Client: How does a binder cover greasy side chains without stranding the polar groups beside them? This largely helical site on a DUF4325 domain-containing protein has both.

The target is: METKKQHLIVKNIIDSDLAVSSDDGKKVYQAIVEALRRENIVELDFQGITIVITAFLNMAIGKLYQDFKGDFLNLHLKLVNVDDKDKALFKMVATYAKEYFANQEAFEQAVEEIL

The starting nanobody, numbered sequentially along its chain, is: QVQLVESGGGSVQAGGSLRLSCAASGYIFLPVVTAWFRQAPGKGDERVAVISSSRGTTNYADSVKGRFTISQDNAKNTVYLQMNSLKPEDTALYYCASVTLTEFFRLEENWGQGTQVTVSS

Consultant: The starting design has no reliable predicted pose. Every structure and outcome here is computed, with a prediction rather than an assay deciding each verdict.

Client: Does L30F+R55N disrupt the binder's association with the target?

Consultant: No, predicted association is about the same. The variant does take up a pose, with Phe30 in the CDR1 loop against target Gln66, Tyr100, Phe101 and Gln104, and Asn55 in CDR2 grazing target Glu105. That brings no clear advantage, so the starting design remains the incumbent.

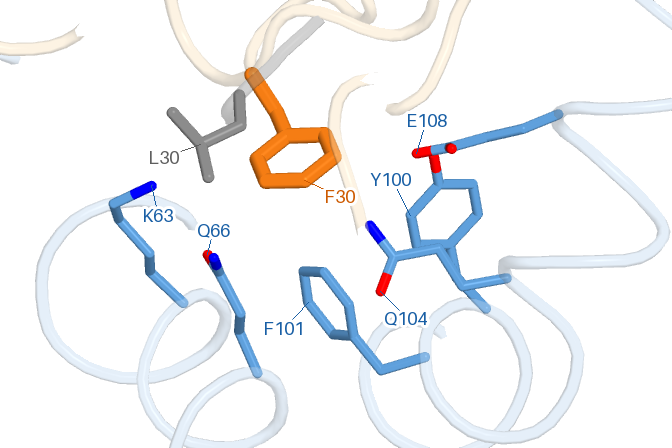
L30F near target Gln66, Tyr100, Phe101 and Gln104, with the old side chain gray, the new one orange and target residues blue. These views use one predicted model apiece and draw its polar contacts as dashes; only those that persist from model to model count as bonds in the text.

Client: Is binding preserved in the L101R variant?

Consultant: No, it's predicted to fall. A hydrophobic CDR3 side chain becomes long and charged, but neither version has a dependable pose to explain the loss.

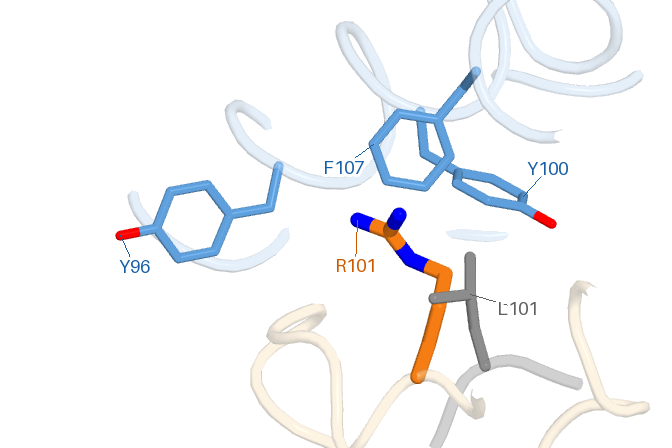
L101R with target Tyr96, Tyr100 and Phe107.

Client: Is the F29S+N59L variant going to bind worse?

Consultant: Yes, worse in the prediction. CDR1 loses an aromatic ring and CDR2 a polar amide. The binder's placement stays uncertain, and neither substitution can be singled out.

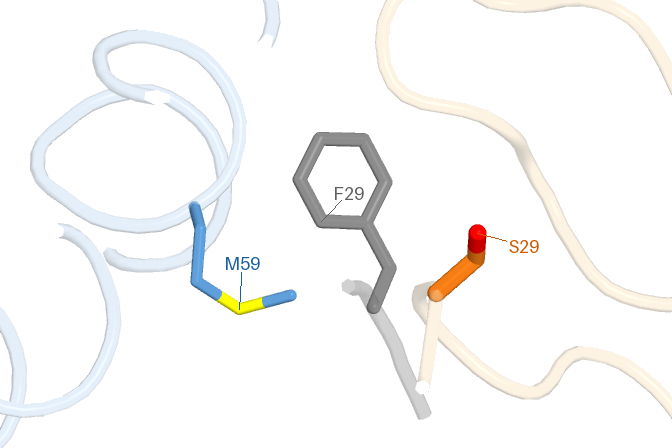
F29S near target Met59, with the old binder laid onto the new pose.

Client: If A35K were made, would binding suffer?

Consultant: Yes, it is expected to suffer. Lysine adds bulk and charge at the end of CDR1, though without a trustworthy pose the cause stays open.

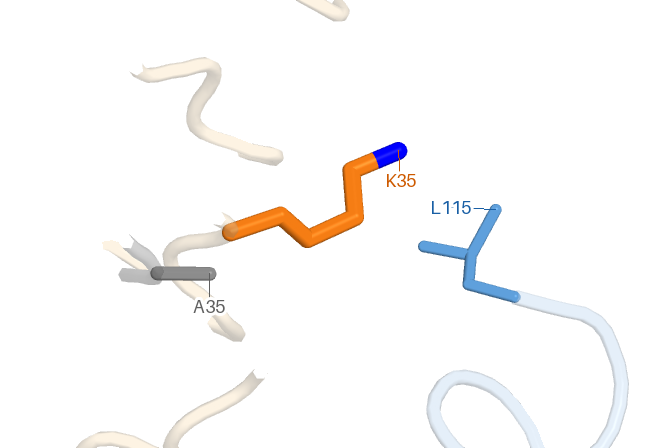
A35K with target Leu115.

Client: Is binding preserved, improved, or reduced following F29V+F105W?

Consultant: Greatly improved, by prediction, and a defined pose emerges. In CDR3, Trp105 hydrogen-bonds to target Asn58 and packs against it and target Gly62, Tyr96, Ala97, Tyr100 and Phe101. Its indole offers a broad ring and an NH donor, which plausibly suits this aromatic patch with a polar edge. In CDR1, Val29 also rests on target Asn58. This round cannot divide the credit, and both substitutions enter the incumbent.

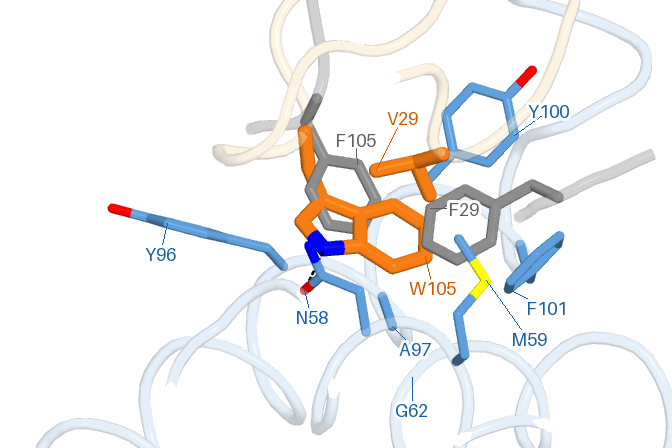
F29V+F105W among target Asn58, Gly62, Tyr96, Tyr100 and Phe101.

Client: Does W105Y disrupt association?

Consultant: Yes, modelled association is badly disrupted. Tyrosine touches the same residues, but its hydrogen bonds go to the backbone of target Asn58, Gly62 and Lys63. Binder Tyr27 loses its contacts with target Ala55 and Met59, and binder Arg55 its salt bridge to target Glu105. New packing on target Val111 and Thr54 doesn't compensate, suggesting that the indole's particular fit matters.

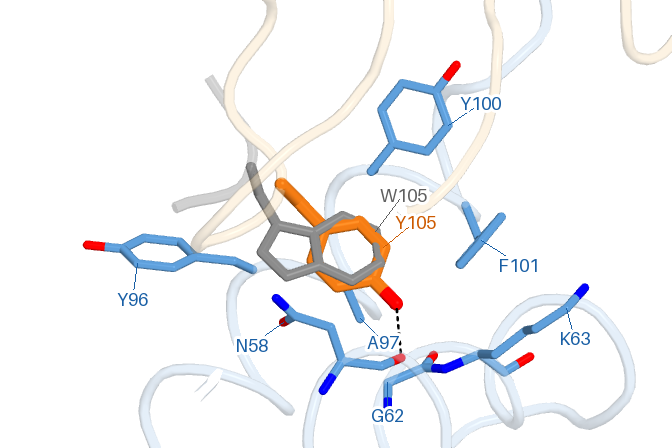
W105Y with target Asn58, Gly62, Lys63 and Tyr100.

Client: Is binding preserved with R55H?

Consultant: Yes, essentially preserved in the prediction. Arg55 in CDR2 forms a salt bridge with target Glu105, whereas histidine makes no lasting contact. That charge pair seems dispensable, but the incumbent keeps arginine.

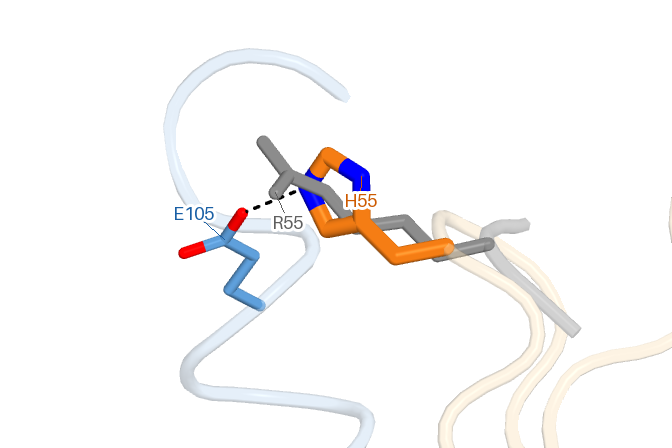
R55H with target Glu105.

Client: Is the F104W variant going to bind worse?

Consultant: No, about equally, as computed. Phe104 in CDR3 only brushes target Tyr96, while tryptophan lies against target Thr54 and Met92. The extra contact brings no evident benefit, and the incumbent stands.

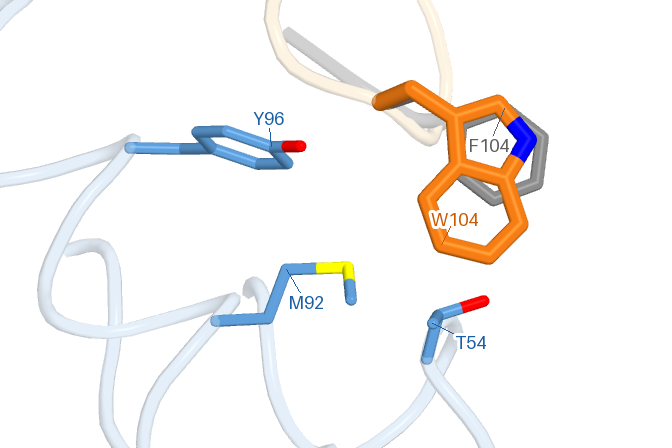
F104W with target Thr54, Met92 and Tyr96.

Client: If W105F+E109A were made, would binding suffer?

Consultant: Yes, predicted binding suffers severely, and the pose becomes unreliable. Phenylalanine is smaller than binder Trp105 and cannot donate its hydrogen bond to target Asn58. That is a plausible cause, but binder Glu109, which leans on target Leu115, is trimmed in the same round.

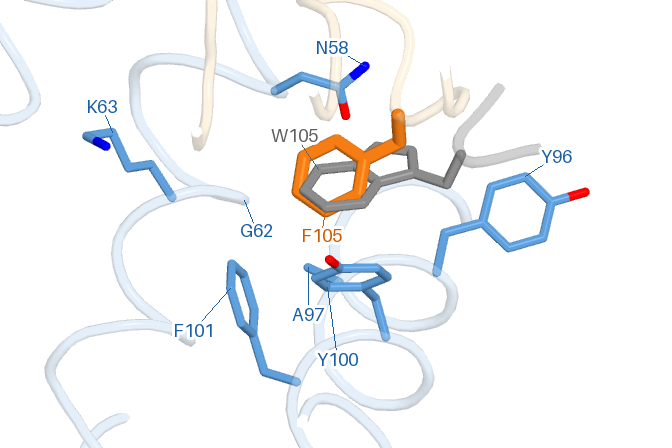
W105F with target Asn58, Tyr96, Tyr100 and Phe101.

Client: Is binding preserved, improved, or reduced following N59H+F104I?

Consultant: Sharply reduced in the model. In CDR2, His59 keeps asparagine's hydrogen bond to target Glu112. In CDR3, Ile104 skims target Asn58 where phenylalanine skims target Tyr96. Binder Phe37 loses its packing on target Leu115, but these modest shifts don't readily explain so large a drop.

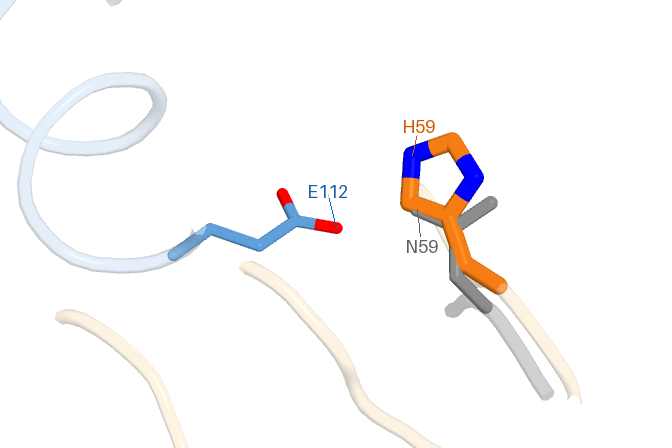
N59H with target Glu112.

Client: Does L107P+E109G disrupt association?

Consultant: No, association is predicted to strengthen, and both CDR3 substitutions join the incumbent. Binder Leu107 hardly reaches target Val111, whereas proline sits against target Phe107. Binder Gly109 gives up glutamate's contact with target Leu115. In CDR1, Val32 gains packing on target Phe107 and Val111, and Val33 on target Leu115.

Proline restricts the backbone and glycine frees it, so together they may reseat the loops on this hydrophobic surface. The gain comes despite binder Tyr27 losing its hydrogen bond to target Ala55 and its contact with target Met59, and binder Ser52 its hydrogen bond to target Glu112.

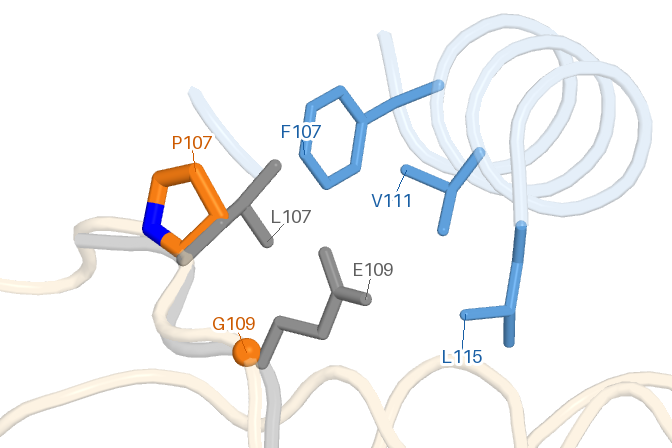
L107P+E109G with target Phe107, Val111 and Leu115.

Client: Is binding preserved in the Y27W+V99I variant?

Consultant: No, computed binding is much reduced. In CDR1, Trp27 packs against target Thr54 and Ala55 but lacks tyrosine's hydrogen bond to target Asn58. In CDR3, Ile99 retains valine's contact with target Val111, while binder Val32 loses its own. The missing bond or the added bulk could be responsible.

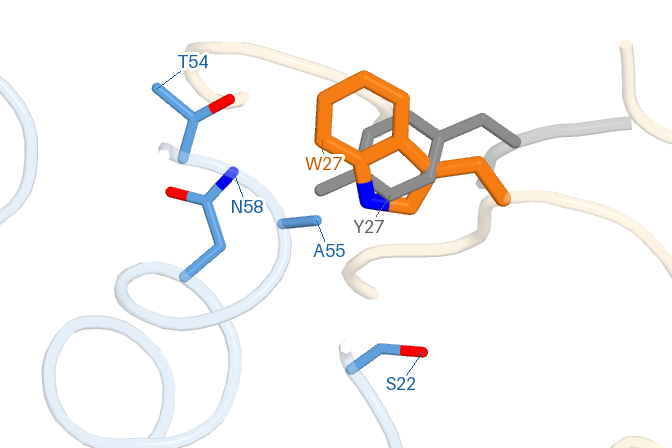
Y27W with target Ser22, Thr54, Ala55 and Asn58.

Client: Is the W105D variant going to bind worse?

Consultant: Yes, far worse, by prediction. Of tryptophan's partners, aspartate keeps only target Tyr96, and the backbone of binder Glu103 loses its hydrogen bond to target Asn58. A short carboxylate probably cannot cover this patch, and it is costly to take out of water.

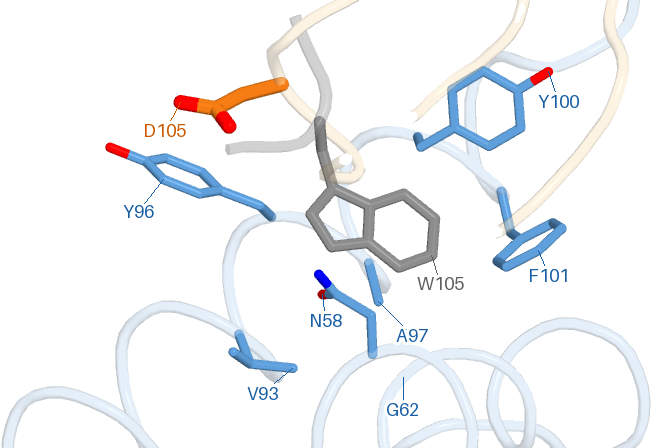
W105D with target Asn58, Tyr96, Tyr100 and Phe101.

Client: If S52R were made, would binding suffer?

Consultant: No, predicted binding would actually improve. Ser52 in CDR2 scarcely meets target Glu108. Arginine lies along target Glu108 and Gln109 and forms a salt bridge with target Glu112, so its reach and positive charge appear to suit this acidic stretch. The backbone of binder Ser53 gains a hydrogen bond to target Glu108, although binder Ala35 leaves target Leu115. Arg52 joins the incumbent.

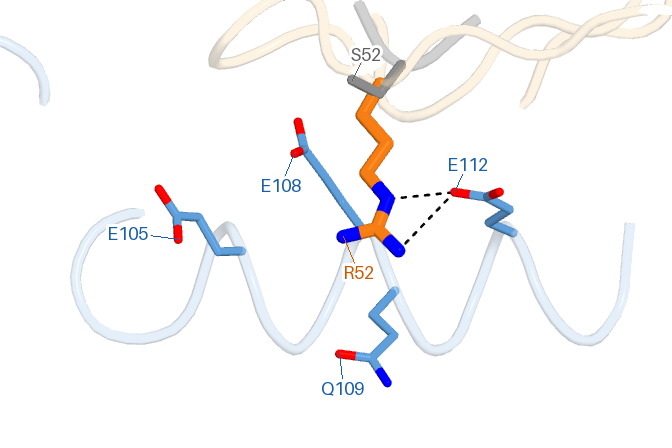
S52R with target Glu105, Glu108, Gln109 and Glu112.

Client: Is binding preserved, improved, or reduced following P31W?

Consultant: Preserved, in the model. Neither side chain at this CDR1 position engages the target consistently, which may be why the bulk is tolerated. Binder Val32 loses contact with target Val111 at no clear cost, and the incumbent keeps proline.

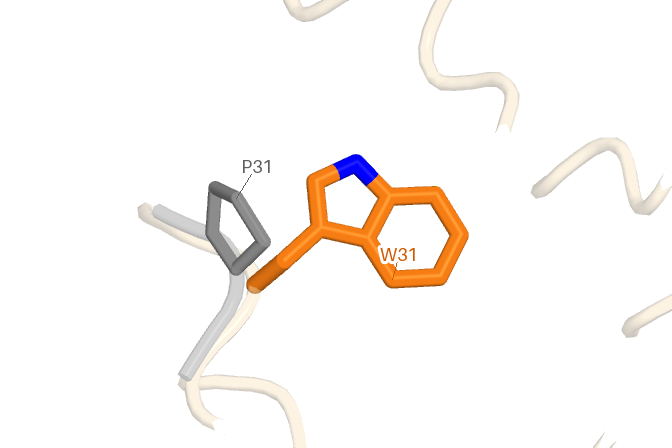
P31W, with no target residue close enough to be drawn.

Client: Does Y27V+V99W disrupt association?

Consultant: Yes, predicted association is strongly disrupted. Binder Val27 loses tyrosine's packing on target Ala55 and its hydrogen bond to target Asn58. Binder Trp99 extends beyond valine's partner, target Val111, to target Ile114 and Leu115. Either that packing cannot offset the lost tyrosine, or the larger ring is itself unfavorable.

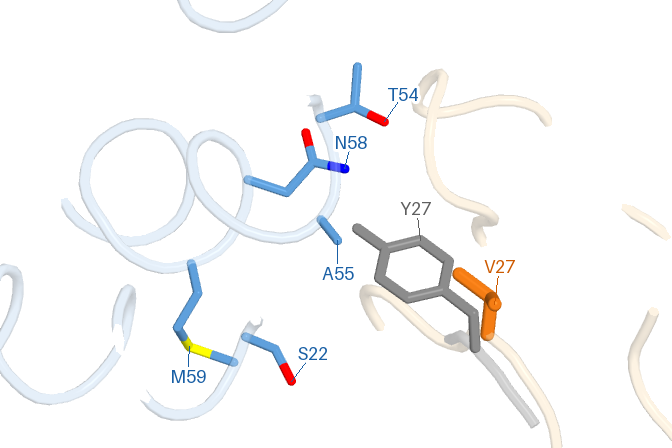
Y27V with target Thr54, Ala55, Asn58 and Met59.

Client: Which design comes out best overall?

Consultant: The one carrying F29V+S52R+F105W+L107P+E109G. It is predicted to bind far better than the start, with a confidently modelled interface.

Its sequence is: QVQLVESGGGSVQAGGSLRLSCAASGYIVLPVVTAWFRQAPGKGDERVAVIRSSRGTTNYADSVKGRFTISQDNAKNTVYLQMNSLKPEDTALYYCASVTLTEFWRPEGNWGQGTQVTVSS

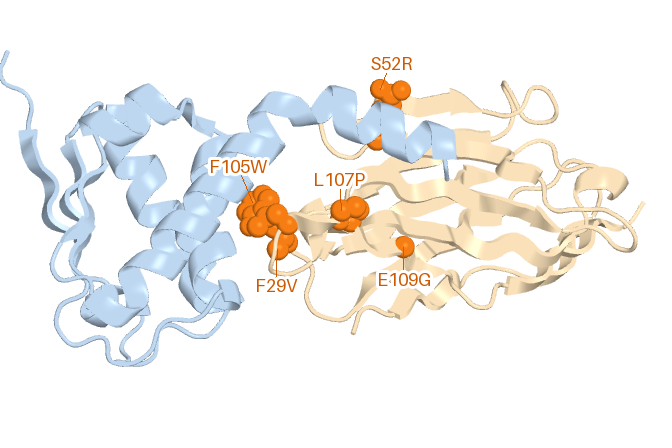
The final complex, with the target pale blue, the binder pale orange and side chains that differ from the start as orange spheres.

Client: So what does this target want from a binder?

Consultant: Above all, the predictions favor tryptophan at binder position 105, packed among target Tyr96, Tyr100 and Phe101 and hydrogen-bonded to target Asn58. Binder Tyr27, Val29 and Glu103 also gather around that asparagine.

On target Phe107, Val111 and Leu115, they favor compact nonpolar side chains, supplied by binder Val32, Val33, Val99 and Pro107, with the proline's benefit seen only alongside Gly109. By target Glu108 and Glu112, they favor a long cation at binder position 52, supported by hydrogen bonds from binder Ser53, Ser54 and Asn59.

They argue against tyrosine or aspartate at binder position 105, and probably phenylalanine too. Replacing binder Tyr27 while enlarging Val99 fares badly, as does N59H+F104I, though the blame within each pair is unresolved. Positive charge is no general remedy, since L101R and A35K both set the starting design back. Nor is bulk, since tryptophan at binder position 31 or 104 brings no predicted gain.